The target is Phi92_gp183: MRKVNVEVLEKFKNTRDCTIGKVYEAILLEDGDIVPAPYHAFNGQVSKVEGGLAICFIDDVGDAVAFPIINKEDKLKITELN

The starting design is a 94-residue minibinder: MEVEIARFRFPDDEDPSETIIVTVSREGDQLFLRIGFEGDSTPIKMIFSNYDDLLASLEAAVEAGSLPKEADLRRVREVLREAAARGELPSAPQ

Predicted starting complex, target first:
């Protein structure tokens, strides 16, 4: 997993509480990664990335979100941090 | 090996032309839950040791808006309880 900046370019279900054009400090999850706290699935259940990429961060209402980014590449701008 | 136990379809309340797929599968003593749109890959799987916790997570998904508010989970509960009665699910915790 890697630290990244994510900018929301167009909203969708997982980014409903985000602001278009705002940049969030996020974690990019890769195949085989366990979703770290506090970004667990509902009720803190263990979740694993399998067969793709996912991203997690804190949204504008303070909720921890984690979601796959497959087919969302035109709605997000992801920049790796050094 | 992972074996699919059940698959459920719900129309999305934000885009009625989309269908949300809920898949429950098993591997050994673990259950897996995937939620996503029909036709998309669902690269995040939730891992459970029992079906009661899996059902609680589905209820939370409705509350969180990841499933439609009108999603009728009664059939999901019935299907999973029947599978448990047949010994197809891991043992429930006490």
């Amino acid at each position: 997993m890697r630290k990244v900046n994510v900018e929301v370019l167009e909203k969708f279900k997982n980014t409903r509480d985000c602001t278009i054009g705002k940049v969030y400090e996020a974690i990019l999850l890769e195949d085989g990664d366990i979703v770290p706290a506090p970004y667990h699935a509902f009720n803190g259940q263990v979740s694993k990335v399998e067969g793709g990429l996912a991203i997690c961060f804190i949204d504008d209402v303070g909720d921890a979100v984690a979601f796959p980014i497959i087919n969302k590449e035109d709605k997000l701008k992801i920049t790796e941090l050094n | 090996m992972e074996v699919e136990i059940a698959r459920f379809r719900f129309p999305d309340d934000e885009d009625p032309s989309e269908t949300i797929i809920v898949t429950v599968s098993r591997e050994g003593d673990q259950l897996f839950l995937r939620i996503g749109f029909e036709g998309d890959s669902t690269p995040i799987k939730m891992i459970f040791s029992n079906y009661d916790d899996l059902l609680a997570s589905l209820e939370a998904a409705v509350e969180a808006g990841s499933l439609p508010k009108e999603a009728d989970l009664r059939r999901v509960r019935e299907v999973l309880r029947e599978a448990a009665a047949r010994g197809e699910l891991p043992s429930a915790p006490q």

At the site, the binder's fourth strand pairs through backbone hydrogen bonds with target Val46, Lys48 and Glu50. Its first helix covers the aromatic ring of target Phe42, and an acidic loop reaches the positively charged target Lys13. All structures and outcomes here are computed predictions, plausible but untested by experiment.

## Phe37Trp/Ser57Val

If we can afford only mutants that improve binding, does Phe37Trp/Ser57Val qualify? It doesn't; predicted binding is flat, and the starting design remains the running best.

On the binder's third strand, Trp37 rests against target Lys13 just as phenylalanine does. In the helix, Ser57 only grazes target Phe42 and Asn43, whereas valine settles against Phe42. That is a sensible nonpolar pairing, yet the changes together bring no gain.

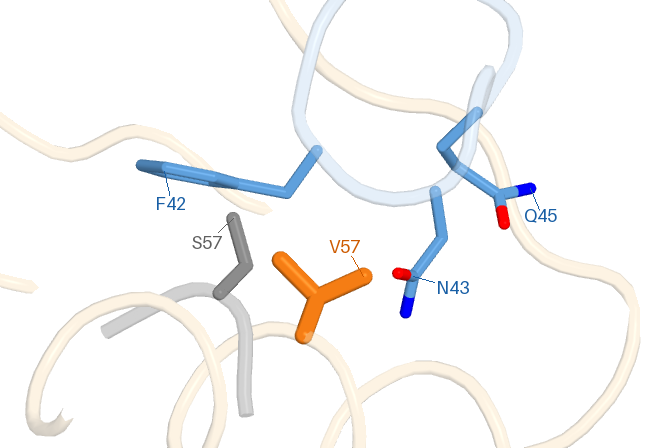
Ser57Val with target Phe42, Asn43 and Gln45, showing the old side chain in gray, the new one in orange and target residues in blue. Only one of the repeated predictions is pictured each time, with dashes for its possible hydrogen bonds; the description keeps to bonds found in a majority of the models.

## Pro43Val/Ser57Val

How does binding shift, if at all, with Pro43Val/Ser57Val? It is predicted to shift sharply upward, and both changes enter the running best.

Binder Val43 keeps proline's backbone hydrogen bond with target Glu50 but gives up contact with target Gly52 and Pro68. Neighbouring binder Thr42 now meets Pro68 and bonds to the backbone of target Gly51, while binder Val57 again covers target Phe42. Valine suits a strand better than proline and may help this edge settle. The earlier flat result with Ser57Val points toward position 43, though neither change is tested alone.

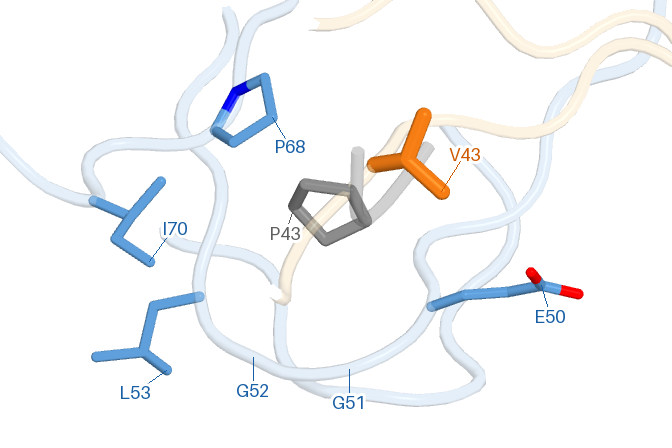
Pro43Val with target Glu50, Gly51, Gly52, Leu53, Pro68 and Ile70.

## Ile20Ala/Ala64Pro

Is Ile20Ala/Ala64Pro a stronger binder? No, it is predicted to be far weaker, and the running best stands.

Shortening Ile20, on the binder's second strand, removes a faint contact with target Lys13. In the helix, Pro64 loses alanine's backbone hydrogen bond to target Arg16. Proline lacks the amide hydrogen that helices rely on, so local distortion is a plausible contributor.

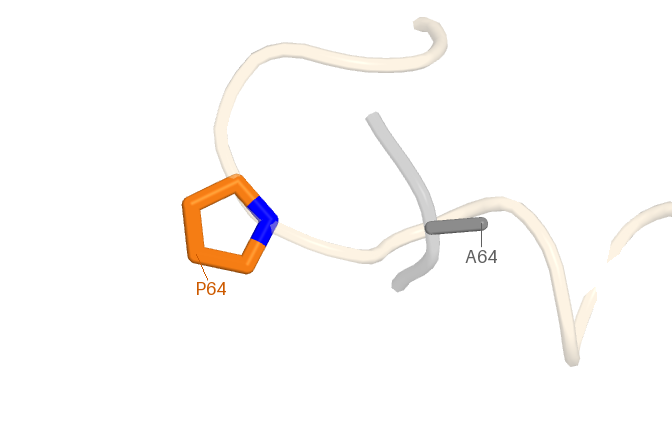
Ala64Pro, with the old binder laid onto the new pose and no target residue close enough to draw.

## Asp40Met/Ile47Val

Suppose we swap in Asp40Met/Ile47Val: is that an upgrade? No, it is a predicted downgrade, and we keep neither change.

In a binder loop, Met40 lies against target Pro68 and Ile70 but loses aspartate's hydrogen bond to target Asn71. On the pairing strand, Val47 still bonds with target Val46 but lacks isoleucine's backbone bond to target Gln45. The added nonpolar contact may not repay the lost hydrogen bonds.

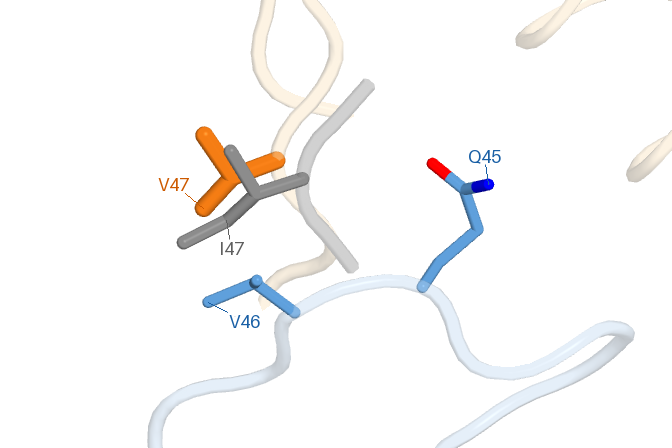
Ile47Val with target Gln45 and Val46.

## Lys45Gly/Phe48Leu

Does Lys45Gly/Phe48Leu qualify as an improvement? It doesn't; modelled binding goes down.

Both changes sit on the binder's pairing strand. Gly45 preserves the backbone bond with target Lys48 but loses lysine's salt bridge to target Glu50, and its flexibility may loosen the strand. Leu48 touches target Gln45, as phenylalanine does, although binder Ile47 loses its hydrogen bond to that residue.

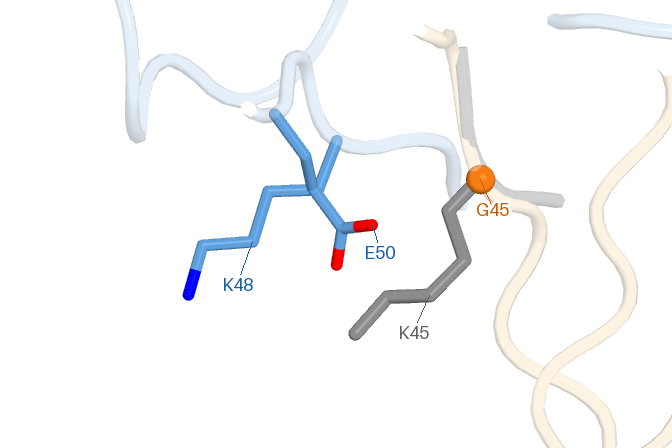
Lys45Gly with target Lys48 and Glu50.

## Glu14Asp/Phe37Tyr

Which way does Glu14Asp/Phe37Tyr move binding, if at all? Predicted binding hardly moves, so the running best stays.

In the binder's acidic loop, Glu14 bonds to the backbone of target Lys13, while the shorter Asp14 forms a salt bridge with that lysine, perhaps an even trade. Binder Tyr37, like phenylalanine here, only skims target Lys72, and it also brushes Lys13.

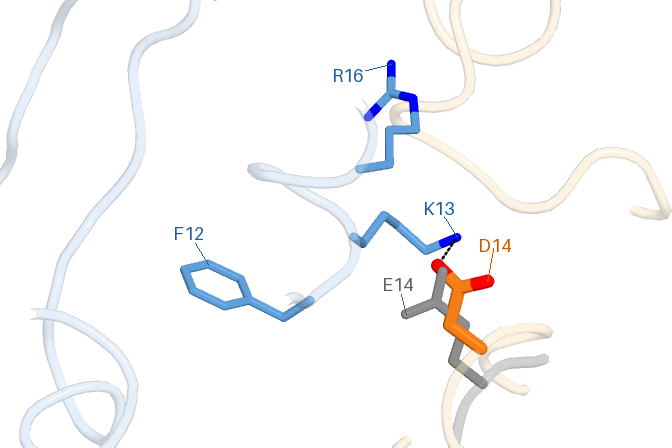
Glu14Asp with target Phe12, Lys13 and Arg16.

## Ala60Arg/Ala64Asn

Does Ala60Arg/Ala64Asn bind more strongly? No, it is expected to bind about as well, and is not kept.

In the binder's helix, Arg60 maintains alanine's contact with target Phe42, and Asn64 maintains the backbone bond to target Arg16. These positions seem to have room for larger polar side chains, which find no new partners.

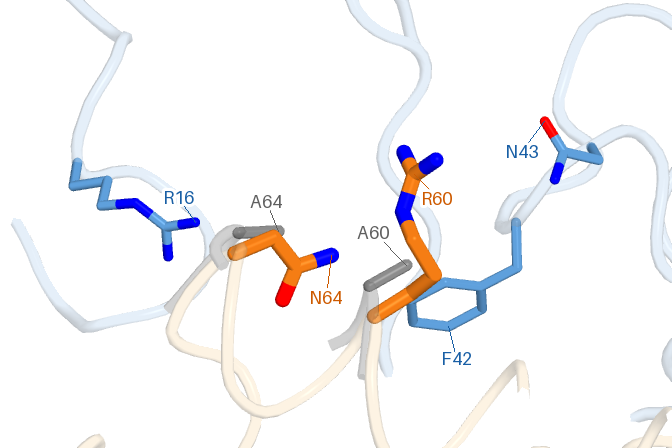
Ala64Asn and Ala60Arg with target Arg16, Phe42 and Asn43.

## Ile5Leu/Thr19Ser

Would swapping in Ile5Leu/Thr19Ser be an upgrade? Yes, a predicted upgrade, and both changes join the running best.

These positions, on the binder's first and second strands, have no lasting contact with the target before or after. Elsewhere, binder Asp12 and Asp13 nestle against target Lys13, with Asp12 exchanging its salt bridge for a bond to the lysine's backbone, while hydrogen bonds to target Asn71 and Gly51 disappear. A subtle adjustment of the fold is possible, but the contacts do not directly explain the gain.

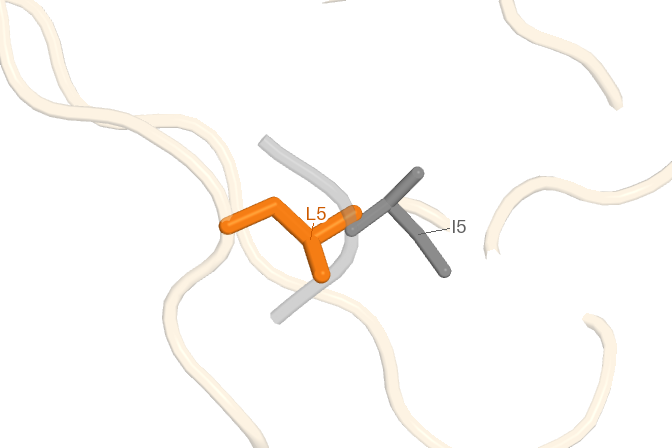
Ile5Leu, with no target residue close enough to draw.

## Phe48Ser/Ala56Gln

If only better binding earns a place, does Phe48Ser/Ala56Gln get one? It doesn't; predicted binding falls steeply.

Binder Phe48 lays its ring against target Gln45, which the small serine scarcely reaches. In the helix, Gln56 loses alanine's marginal contact with target Asn43. Removing the ring's broad surface may be costly, though binder Asp13 also loses its salt bridge to target Lys13.

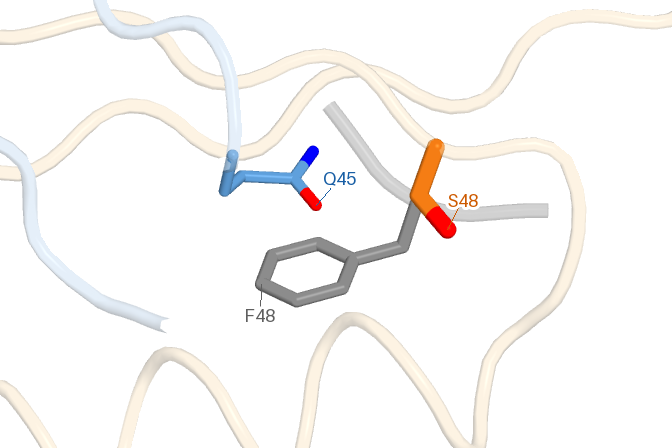
Phe48Ser with target Gln45.

## Phe48Met/Leu67Gln

How does binding respond to Phe48Met/Leu67Gln? It shifts far downward in the prediction, and neither change is kept.

Binder Met48 still meets target Gln45, and loop residue Gln67 engages target Lys13 more than leucine does, so the local contacts explain little. Binder Asp13 again lets go of Lys13. Replacing a rigid ring and a nonpolar leucine may disturb the binder's own packing.

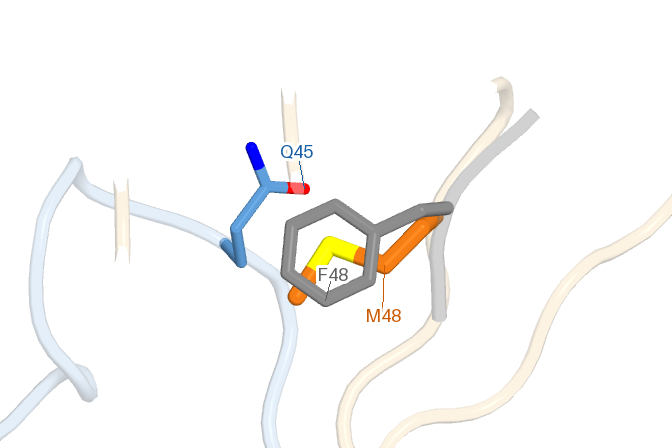
Phe48Met with target Gln45.

## Glu14Asp/Phe37Ile

Is Glu14Asp/Phe37Ile a stronger binder? No, it is modelled as weaker.

In the running best, binder Glu14 now spans target Phe12, Lys13 and Arg16, and binder Phe37 touches target Phe12, Pro68 and Lys72. Aspartate retains only Lys13, and isoleucine holds none of the ring's partners. Reduced reach is a likely cause. The earlier flat result with Glu14Asp/Phe37Tyr hints that the ring matters, but it comes from a different running best.

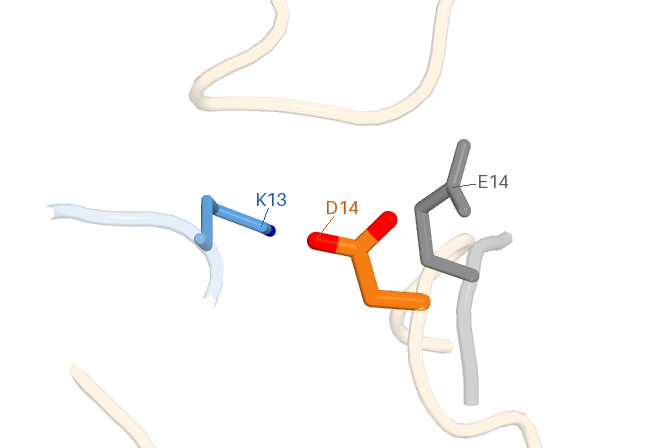
Glu14Asp with target Lys13, the old binder laid onto the new pose.

## Asp12Gln/Ala60Thr

Suppose we try Asp12Gln/Ala60Thr: is binding upgraded? No, the prediction is a large downgrade.

Binder Gln12 still touches target Lys13 but loses aspartate's bond to that residue's backbone and its contact with target Phe12. The salt bridge from binder Asp13 goes too. In the helix, Thr60 turns alanine's contact with target Asn43 into a hydrogen bond and reaches target Phe42, apparently too little to offset a disturbed acidic loop.

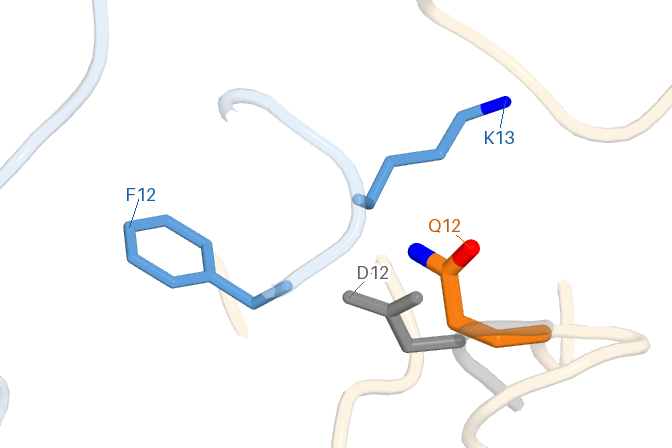
Asp12Gln with target Phe12 and Lys13.

## Ile35Ser/Ser66Thr

On a budget reserved for improvements, does Ile35Ser/Ser66Thr qualify? It doesn't; computed binding goes down.

Binder Ile35, on the third strand, and Ser66, in the loop after the helix, both lean on target Phe42. Their replacements leave it, with Ser35 only grazing target Pro68, and Thr66 target Lys13 and Arg16. Poorer coverage of the hydrophobic ring probably contributes.

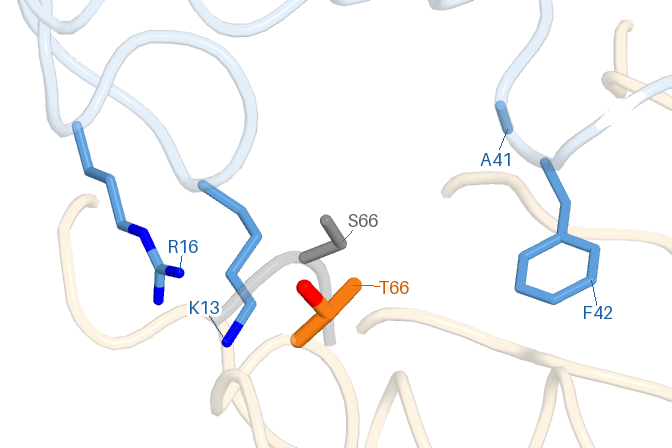
Ser66Thr with target Lys13, Arg16, Ala41 and Phe42.

## Glu18Tyr/Phe48Leu

Does binding shift with Glu18Tyr/Phe48Leu, and in which direction? It is predicted to shift downward.

Binder loop residue Glu18 forms a salt bridge with target Lys72, whereas the uncharged tyrosine finds no stable partner. Binder Leu48 again preserves contact with target Gln45. The lost charge pair is a plausible cause, but the missing ring at position 48 may share the blame.

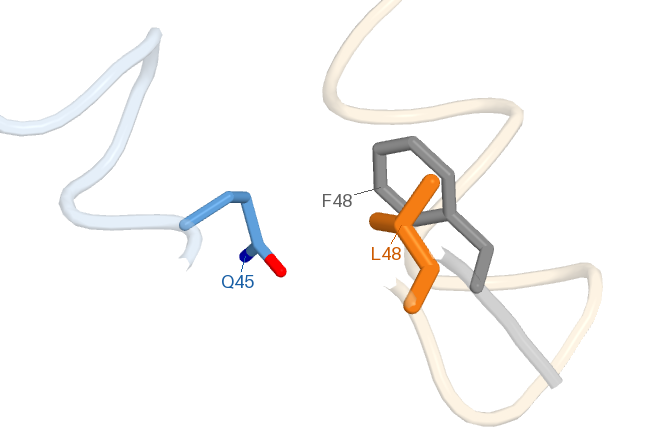
Phe48Leu with target Gln45.

## Asp13Glu/Phe48Tyr

Does Asp13Glu/Phe48Tyr make a stronger binder? No, it is predicted to make a much weaker one.

Binder Glu13 has aspartate's charge yet loses the salt bridge to target Lys13. Binder Tyr48 adds just a hydroxyl, yet leaves target Gln45 and only brushes target Ala41. Both changes are chemically conservative, suggesting that exact shape matters at one or both positions.

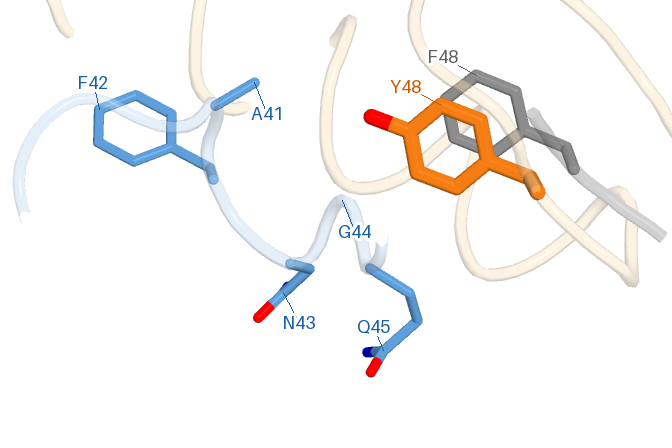
Phe48Tyr with target Ala41, Phe42, Asn43, Gly44 and Gln45.

## Ala61Gly/Gly65Tyr

Would Ala61Gly/Gly65Tyr be an upgrade? No, it is a modelled downgrade.

Binder Gly65, just past the helix, bonds through its backbone to target Lys13 and Arg16. Tyrosine trades these for contact with target Ala41 and Phe42 and a bond to the latter's backbone. Binder Gly61 loses alanine's light touch on Phe42. Glycine favors unusual turns but destabilizes helices, so either change may strain this segment.

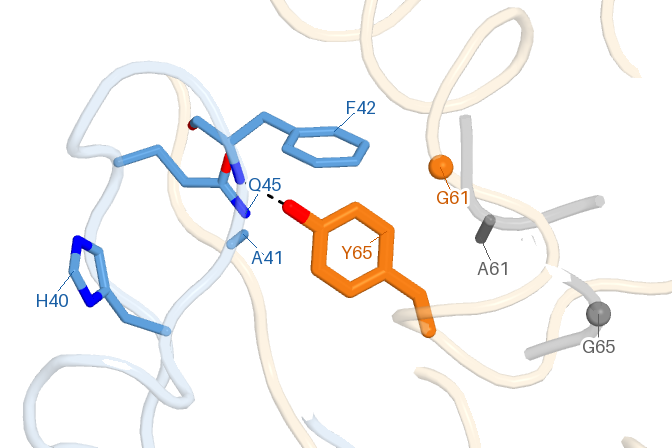
Gly65Tyr and Ala61Gly with target His40, Ala41, Phe42 and Gln45, the old binder laid onto the new pose.

## Asp13Trp/Phe48Thr

Does Asp13Trp/Phe48Thr make the cut for improved binding? It doesn't; predicted binding drops, and the running best stands.

Binder Trp13 cannot replace aspartate's salt bridge to target Lys13 and makes no sustained contact. Binder Thr48 hardly reaches target Gln45, where phenylalanine rests. Lost charge pairing and lost surface may both contribute.

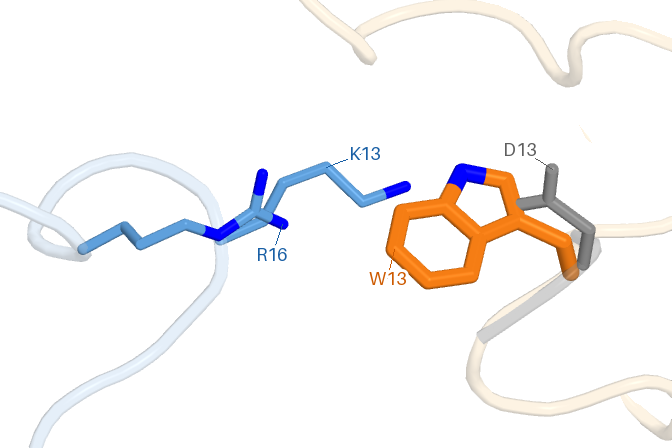
Asp13Trp with target Lys13 and Arg16, the old binder laid onto the new pose.

## What the target wants

The best design overall carries Ile5Leu/Thr19Ser/Pro43Val/Ser57Val: MEVELARFRFPDDEDPSESIIVTVSREGDQLFLRIGFEGDSTVIKMIFSNYDDLLAVLEAAVEAGSLPKEADLRRVREVLREAAARGELPSAPQ

It is predicted to bind far better than the start, with a confidently modelled interface.

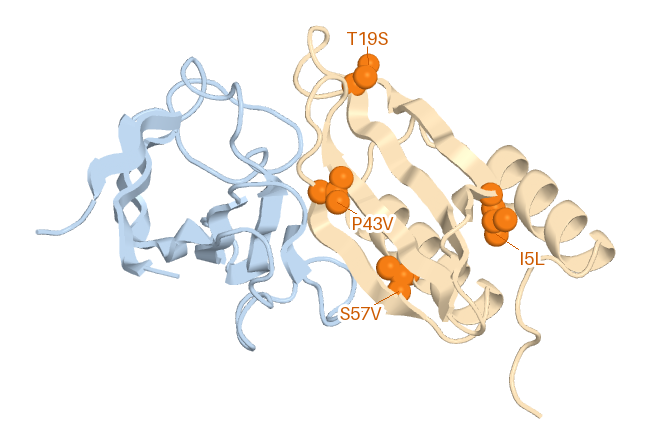
The final complex, with the target pale blue, the binder pale orange and side chains that differ from the start as orange spheres.

Since the changes come in pairs, preferences at single positions are inferences. The predictions favor a binder strand that pairs with target Lys48 and Glu50, with valine at position 43 and a positive Lys45 facing Glu50. They favor nonpolar cover for target Phe42, supplied by binder Ile35, Ile44, Met46 and Val57, and an aromatic ring at binder position 37. Binder Phe48, against target Gln45, appears worth keeping, as every mutant replacing it fares worse.

Toward target Lys13, Lys72 and Lys75, the predictions favor an acidic binder loop containing Asp12, Asp13, Asp15 and Glu18. Binder Ala64 and Gly65 offer backbone bonds to target Arg16, and the Leu5/Ser19 pair seems to help from outside the interface. The predictions argue against proline or glycine within the helix, glycine in the pairing strand, bulk at position 65, and exchanging the binder's acidic contacts for uncharged side chains.